A minibinder for a bacterial putative periplasmic protein

The surface covered by this binder was made mostly of beta strands and the loops between them. It was rich in aspartate and glutamate, with lysines scattered among them and a few exposed hydrophobic side chains. It belonged to a putative periplasmic protein from bacteria, and the design facing it was a helical minibinder of 90 residues. All structures and binding outcomes here came from a model's predictions, and none was measured in an experiment.

The target sequence: MKIKFFISLALACSMACLTSCGDKTVDPAQLPQQIQTFVKQTFPGQNISFAQKDCDFLCSHYEITLTDGTQVSFDSDDVWDKIESPMQGVPASVIPAPVATYVNASFPGIGIKKIDKERNGYEVDLLNGIEVKLNQQGALMEMDD

The starting binder: QLSLKIQYLLANASARERPLILRFAETYIEMKKNPDYRKLAYNFLDYLVKAFNGEISYAKLERKAYRKKRRYPGAAKYLDEMIKIVRELQ

In silico complex, binder last:
């Protein structure tokens, strides 16, 4: 009831209530040093064009966008858990070994558009449009083309 | 505590879409409370923004929700509500 009341009240006319939530943009220079170092090492020649901190009840996480449109999400320990790089592909230096082994064997010469780290493995989108789910050892669990 | 992505959707939604986005936001907020489903919630909000902007279809978003329901049966109540909302957005 209270949650529906708050959402209904926002519908009624209170855009100010909607803008009071915790999500906010972050000056790239104020990002945790671990994130700044990761970007410099993994995406040399790129700059962070947009950064935000997603605020919620239980934890927060950072999301960044680079000048080439690459998006990176981080877990609560400021370790990357999703990279989407549709223009250039995910850099080889950050591809987990089980993912690299599978993709090089099964789709030689095809770059990776997105890697999403999950508890039980990896969701991998290829630049040719194929999507695969791999377990933590890199074995194929599902494929969607 | 509405995310910037939800604020964006609400600011650009039609009168028909607005109540559907609010239902999605309610589901998203409840889903995030469980640490096991928090990343899944983030991903589906991201997919909704992409579908809203025409980068992917709502049908593709619906298929992703069915696939995740098989992998995360404990999230079924949230994913079922998201599927209903996405069907109405189409």
């Amino acid at each position: 009831m209270k949650i529906k009341f708050f959402i209904s009240l926002a519908l009624a006319c209170s855009m100010a209530c909607l803008t009071s939530c915790g999500d906010k943009t972050v000056d790239p220079a104020q990002l945790p040093q671990q994130i700044q170092t990761f970007v410099k090492q993994t995406f040399p020649g790129q700059n962070i064009s947009f950064a935000q901190k997603d605020c919620d009840f239980l934890c927060s996480h950072y999301e960044i966008t680079l000048t080439d449109g690459t998006q990176v999400s981080f877990d609560s320990d400021d370790v990357w858990d999703k990279i989407e790089s549709p223009m250039q592909g995910v850099p080889a230096s950050v591809i987990p070994a089980p993912v690299a082994t599978y993709v090089n064997a099964s789709f030689p010469g095809i770059g990776i558009k997105k890697i999403d780290k999950e508890r039980n493995g990896y969701e991998v989108d290829l630049l040719n449009g194929i999507e695969v789910k791999l377990n933590q050892q890199g074995a194929l669990m599902e494929m969607d083309d | 505590q509405l995310s910037l992505k939800i604020q964006y959707l609400l600011a650009n939604a039609s009168a028909r879409e607005r109540p559907l986005i609010l239902r999605f936001a309610e589901t998203y907020i409840e889903m995030k409370k469980n640490p096991d489903y928090r990343k899944l919630a983030y991903n589906f909000l991201d997919y909704l923004v992409k579908a809203f902007n025409g980068e992917i279809s709502y049908a593709k978003l619906e298929r992703k929700a069915y696939r995740k329901k098989r992998r995360y049966p404990g999230a079924a109540k949230y994913l079922d509500e998201m599927i209903k909302i996405v069907r109405e957005l189409q």

In each round, a script made one mutation in the incumbent, the best design so far, and the two were compared.

Round one made R71Y in the binder's fourth helix, and the mutation was predicted to boost binding. The arginine had formed a salt bridge with target E142, but it also lay against target K133, another positive charge. Tyrosine kept the contact with K133, added one with target M141, and hydrogen bonded to E142 and, through a backbone contact, to target R119. A neutral ring probably suited this mix of opposite charges and hydrophobic surface better than a cation did. This design became the incumbent.

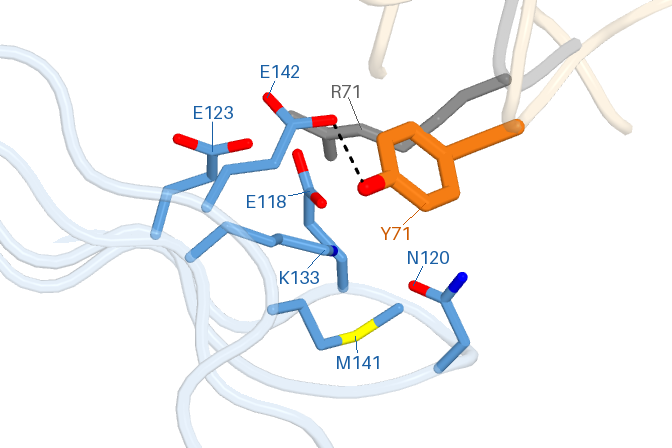
R71Y near target E123, K133, M141 and E142, with the old side chain in gray, the new one in orange and target residues in blue. These views use one predicted model apiece and draw its polar contacts as dashes; the discussion ignores those that don't recur across predictions.

Next came Y47T in the third helix, which left the binder less likely to bind, by the model. The tyrosine had only grazed target K114, and threonine made no lasting contact. The pose shifted, however, and binder R67 no longer rested against target D144. The large ring may have helped position the helices, although its own contacts did not explain the loss. Y47 stayed.

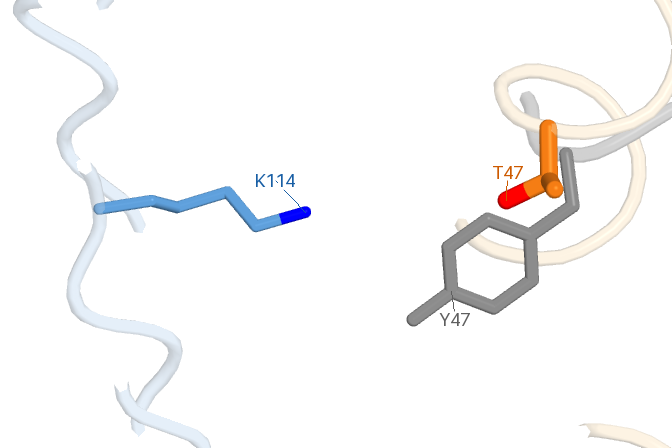
Y47T beside target K114.

With N43D, also in the third helix, predicted binding was about unchanged. The asparagine had hydrogen bonded to target K82 and D116. Aspartate made a salt bridge with K82 but brought a negative charge close to target D116 and E118, and binder K39 lost its hydrogen bond and salt bridge to target D81. Gain and cost seemed to cancel, and the incumbent kept N43.

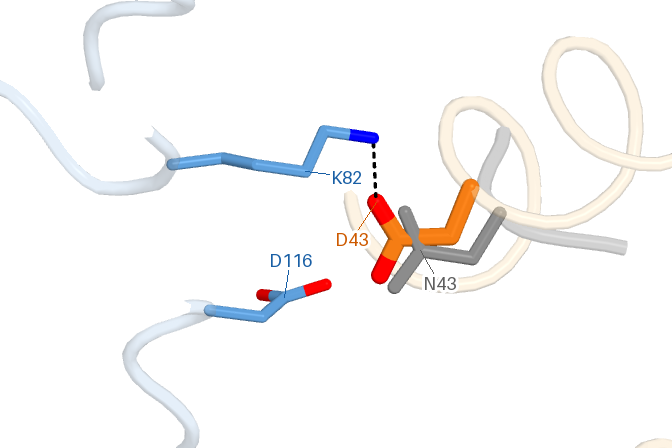
N43D with target K82 and D116.

Round four tried S3P in the loop before the first helix, and the modelled interaction got stronger. Serine had hydrogen bonded to target D23, whereas proline merely brushed it, so the contacts offered no explanation. Proline restricts backbone motion and often fits well at the start of a helix, so it may have steadied this end of the binder. P3 was carried forward.

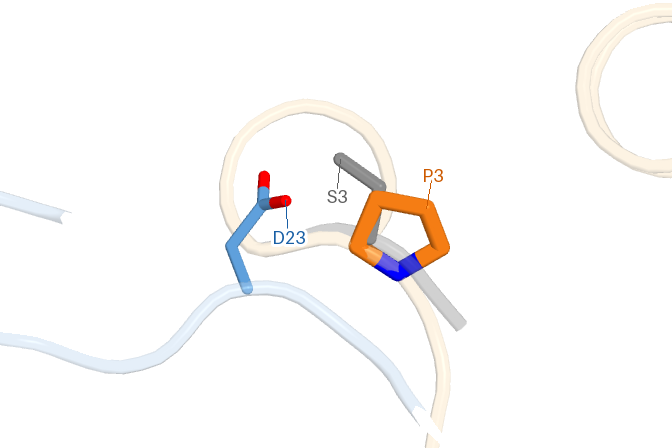
S3P next to target D23.

One position along, in the first helix, L4F was predicted to bind better. Leucine had lain against target D23, K24 and Q52. Phenylalanine kept those contacts, reached target F50 as well, and made a backbone hydrogen bond to D23. The larger, flatter side chain probably covered this patch more fully, with F50 as an aromatic partner. The new incumbent carried P3, F4 and Y71.

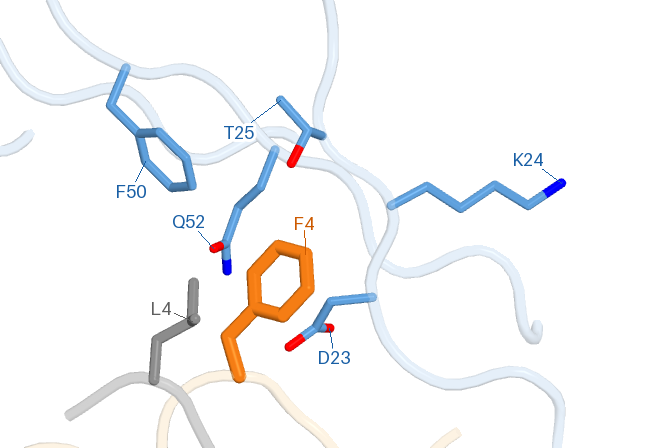
L4F among target D23, K24, T25, F50 and Q52.

The same position then received F4T, and the predicted effect was negative. Threonine kept the backbone hydrogen bond to target D23 and added another hydrogen bond to that residue, but gave up the ring's packing against D23, K24, F50 and Q52. Taken with the leucine result, this suggested that covering the patch mattered more than an extra polar contact. F4 was retained.

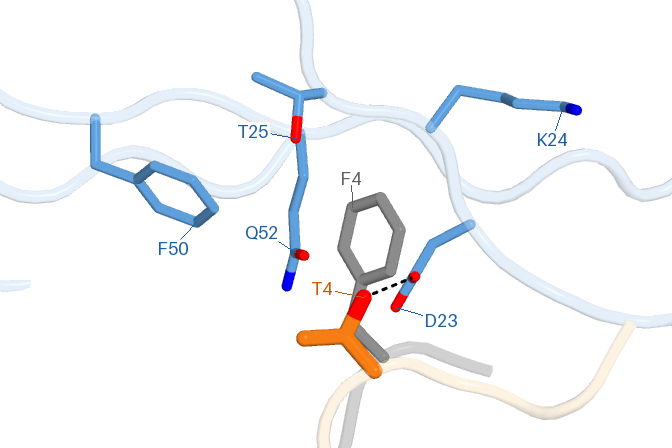
F4T among target D23, K24, T25, F50 and Q52.

In round seven, R38G in the third helix was predicted to diminish binding. The arginine had leaned on F57 in a target loop, and glycine had no side chain to offer in its place. Binder K32 also lost touch with F57, and binder Y42 came away from target D54. The arginine probably supported this whole cluster, though glycine's tendency to loosen helices could also have contributed. The mutation was dropped.

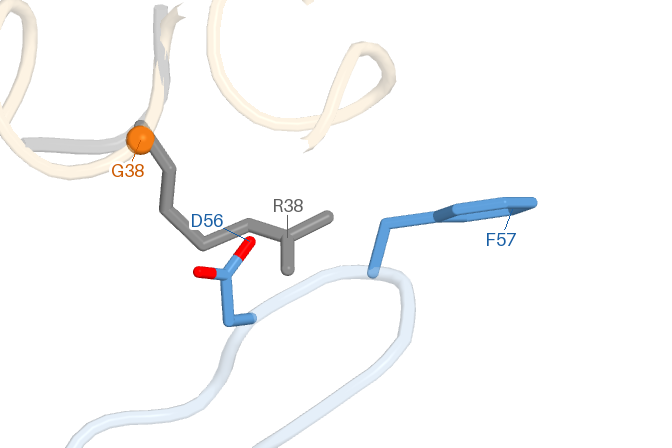
R38G near target D56 and F57.

F24Y, in the second helix, made no real difference to predicted binding. Neither ring was in lasting contact with the target, so the added hydroxyl had no partner across the interface. The incumbent stayed as it was.

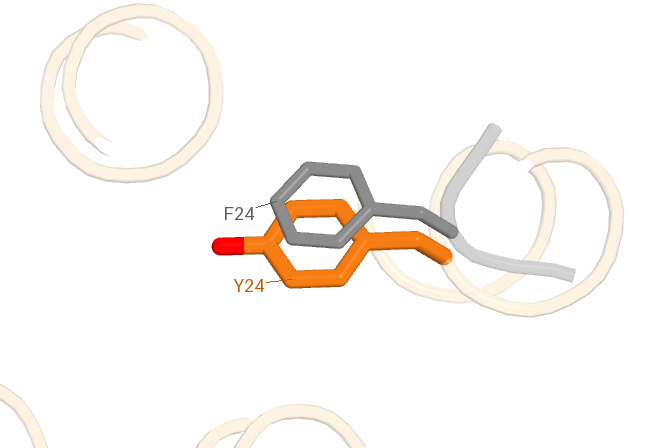
F24Y, with no target residue close enough to be drawn.

Round nine made Y71F, and the modelled interaction held about level. Phenylalanine lost the hydrogen bond to target E142 but still sat against target K133, M141 and E142. The hydroxyl therefore looked dispensable, and the earlier gain at this position probably came from the ring, the removal of the positive charge, or both. Y71 remained.

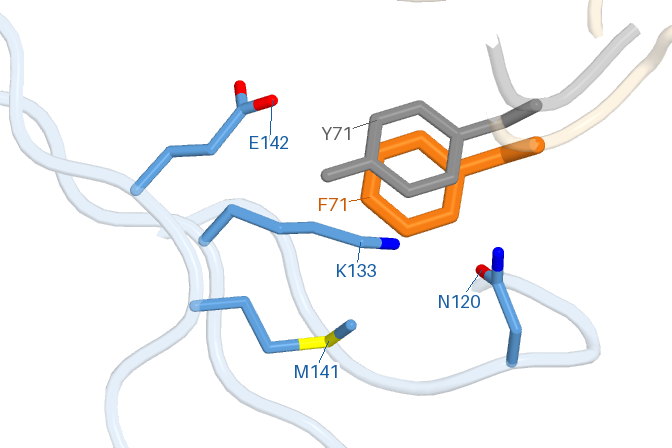
Y71F with target N120, K133, M141 and E142.

The design with K32N, in the second helix, was predicted to bind worse. Lysine had formed salt bridges with target D54 and D56 while lying against target F57. The shorter, neutral asparagine touched D56 and F57 but could make no salt bridge. Binder Y42 gained a hydrogen bond to D56, while binder F4 and R38 lost their contacts with target F50 and F57, respectively. This acidic spot appeared to favor a positive charge, and K32 was kept.

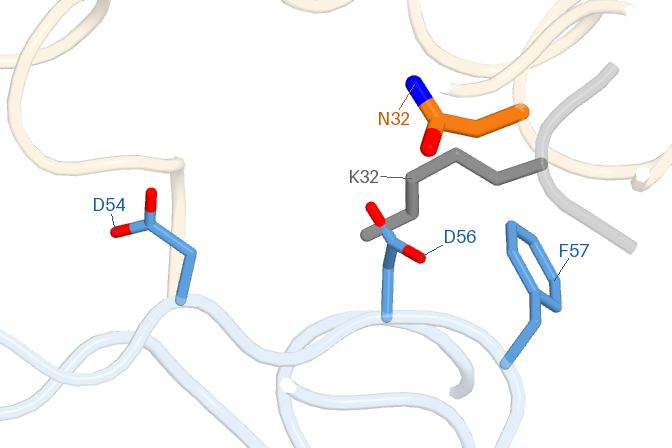
K32N facing target D54, D56 and F57.

Q1W, at the binder's N terminus, made it less likely to bind, by the model. Glutamine had skimmed target S20, C21 and G22, and tryptophan made equally faint contact with G22 and D23, finding no pocket for its bulk. Farther away, binder R38 traded target F57 for D56 and C59, and binder K32 lost its salt bridge to D56 and its contact with F57. That rearrangement may have been the cost, but its link to the terminus was unclear. Q1 stayed.

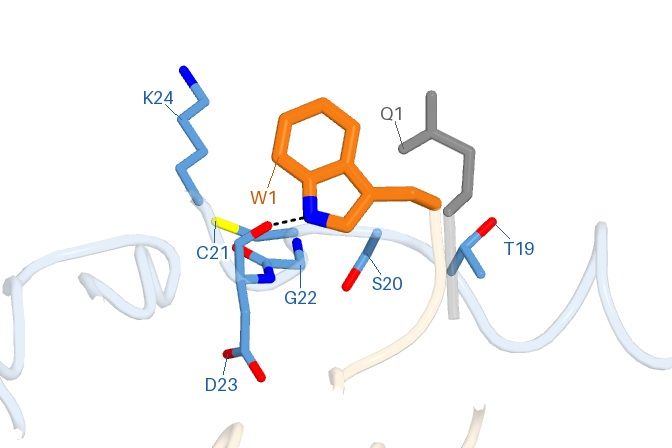
Q1W alongside target residues T19 through K24.

For L22F in the second helix, the predicted effect was neutral. Leucine had lightly touched L11 and M15 in a target helix, and phenylalanine settled against target M15 and L18. Closer hydrophobic contact brought no evident benefit, which suggested that this helix contributed little to the interface. The mutation was not adopted.

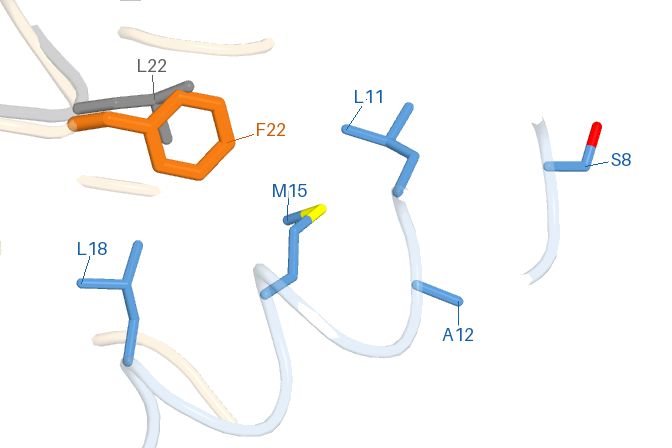
L22F near target S8, L11, A12, M15 and L18.

Round thirteen put Y42K into the third helix, and the design was about as likely to bind as the incumbent, by the model. Tyrosine had hydrogen bonded to target D54 and rested against it and target H61. Lysine instead formed salt bridges with target D23 and E63. Binder R38 took over D54 and H61, while binder K5 lost its salt bridge to E63, and both K32 and R38 left target F57. The surface seemed to offer enough alternative partners for an even trade. Y42 was kept.

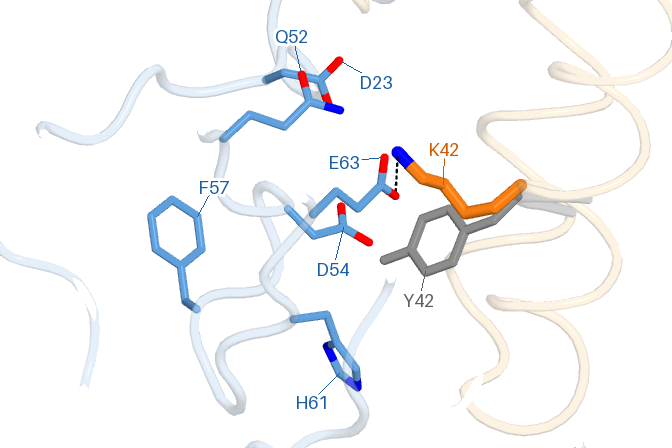
Y42K with target D23, Q52, D54, F57, H61 and E63.

K68V, in the fourth helix, was predicted to diminish binding sharply. The lysine had made salt bridges with target E118 and E123, despite the nearby positive charge of target K133. With valine, the model could not place the binder with any confidence, so there were no reliable new contacts to read. A short hydrophobic side chain cannot pair with glutamates, and valine is also a poor helix former. The salt bridges probably anchored the pose, and K68 stayed.

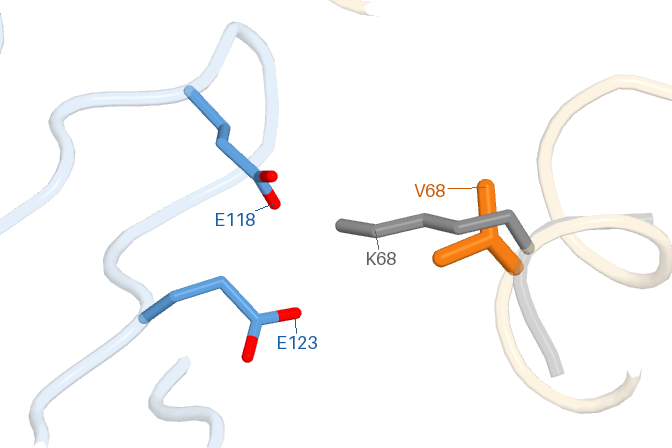
K68V with target E118 and E123, the variant laid onto the earlier design's pose.

Round fifteen returned to the second helix with K32V, and the modelled interaction got weaker. Valine still met target F57, but the salt bridges to target D54 and D56 were gone. As with asparagine, binder F4 slipped off target F50 and binder R38 off F57. A polar and a hydrophobic replacement had now fared alike, pointing to lysine's charge and reach as the useful features. The incumbent was unchanged.

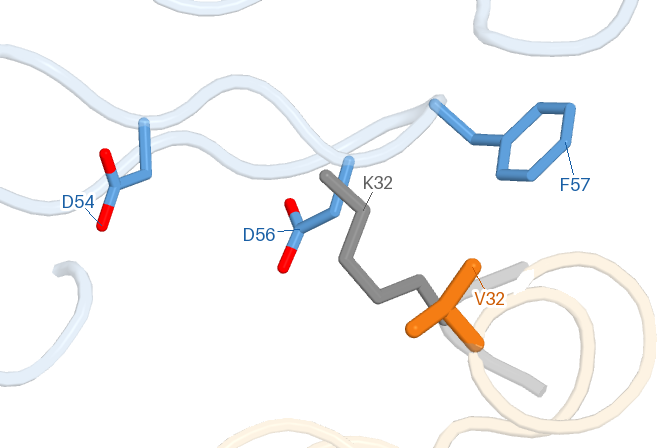
K32V facing target D54, D56 and F57.

With N43L in the third helix, the binder was predicted to bind worse. The asparagine's hydrogen bonds to target K82 and D116 disappeared, leaving leucine in glancing contact with target K114, D116 and E118. Binder R67 gained a salt bridge to target E142, but binder Y71 lost contact with target K133. Since aspartate had been tolerated, this charged site seemed to call for a polar side chain. N43 was retained.

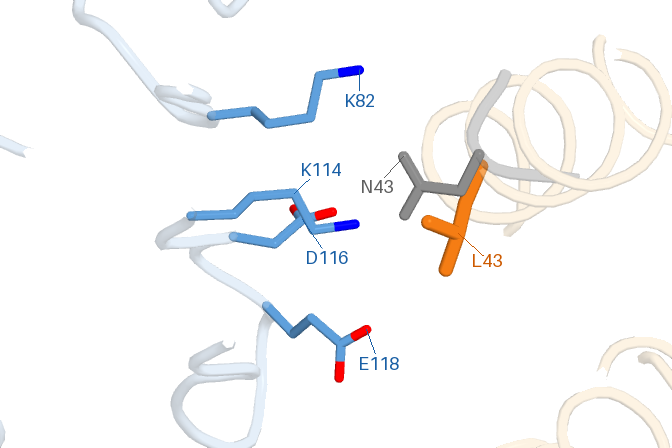
N43L among target K82, K114, D116 and E118.

The best design overall combined S3P, L4F and R71Y. It was predicted to bind far better than the starting binder, and the model was confident in its interface.

The final binder: QLPFKIQYLLANASARERPLILRFAETYIEMKKNPDYRKLAYNFLDYLVKAFNGEISYAKLERKAYRKKRYYPGAAKYLDEMIKIVRELQ

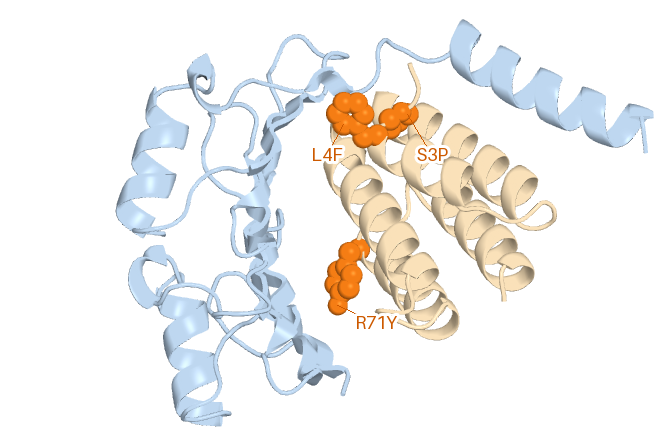
The final complex, with the target in pale blue, the binder in pale orange and the side chains that differ from the start as orange spheres.

For this target, the predictions favored long, positive side chains facing the acidic clusters. Binder K68, paired with target E118 and E123, looked the most critical, followed by K32 at target D54 and D56, with R38 supporting it against target F57. Binder K5, K39, K50, K60, K64, R67 and R70 also made salt bridges in the final model, but were never varied.

The model also favored aromatic rings beside exposed hydrophobic residues: phenylalanine at binder position 4, against target F50, and tyrosine or phenylalanine at 71, against target K133 and M141. It preferred a small polar residue at binder position 43, proline at 3 and tyrosine at 47, the last two perhaps for structural reasons. Position 42 accepted tyrosine or lysine, and 22 and 24 were indifferent to the swaps tried.

By these predictions, the things to avoid were short neutral replacements for binder K32, R38 or K68, threonine in place of the rings at 4 or 47, a positive charge at 71 beside target K133, and hydrophobic bulk at 1 or 43, where it found little to rest against.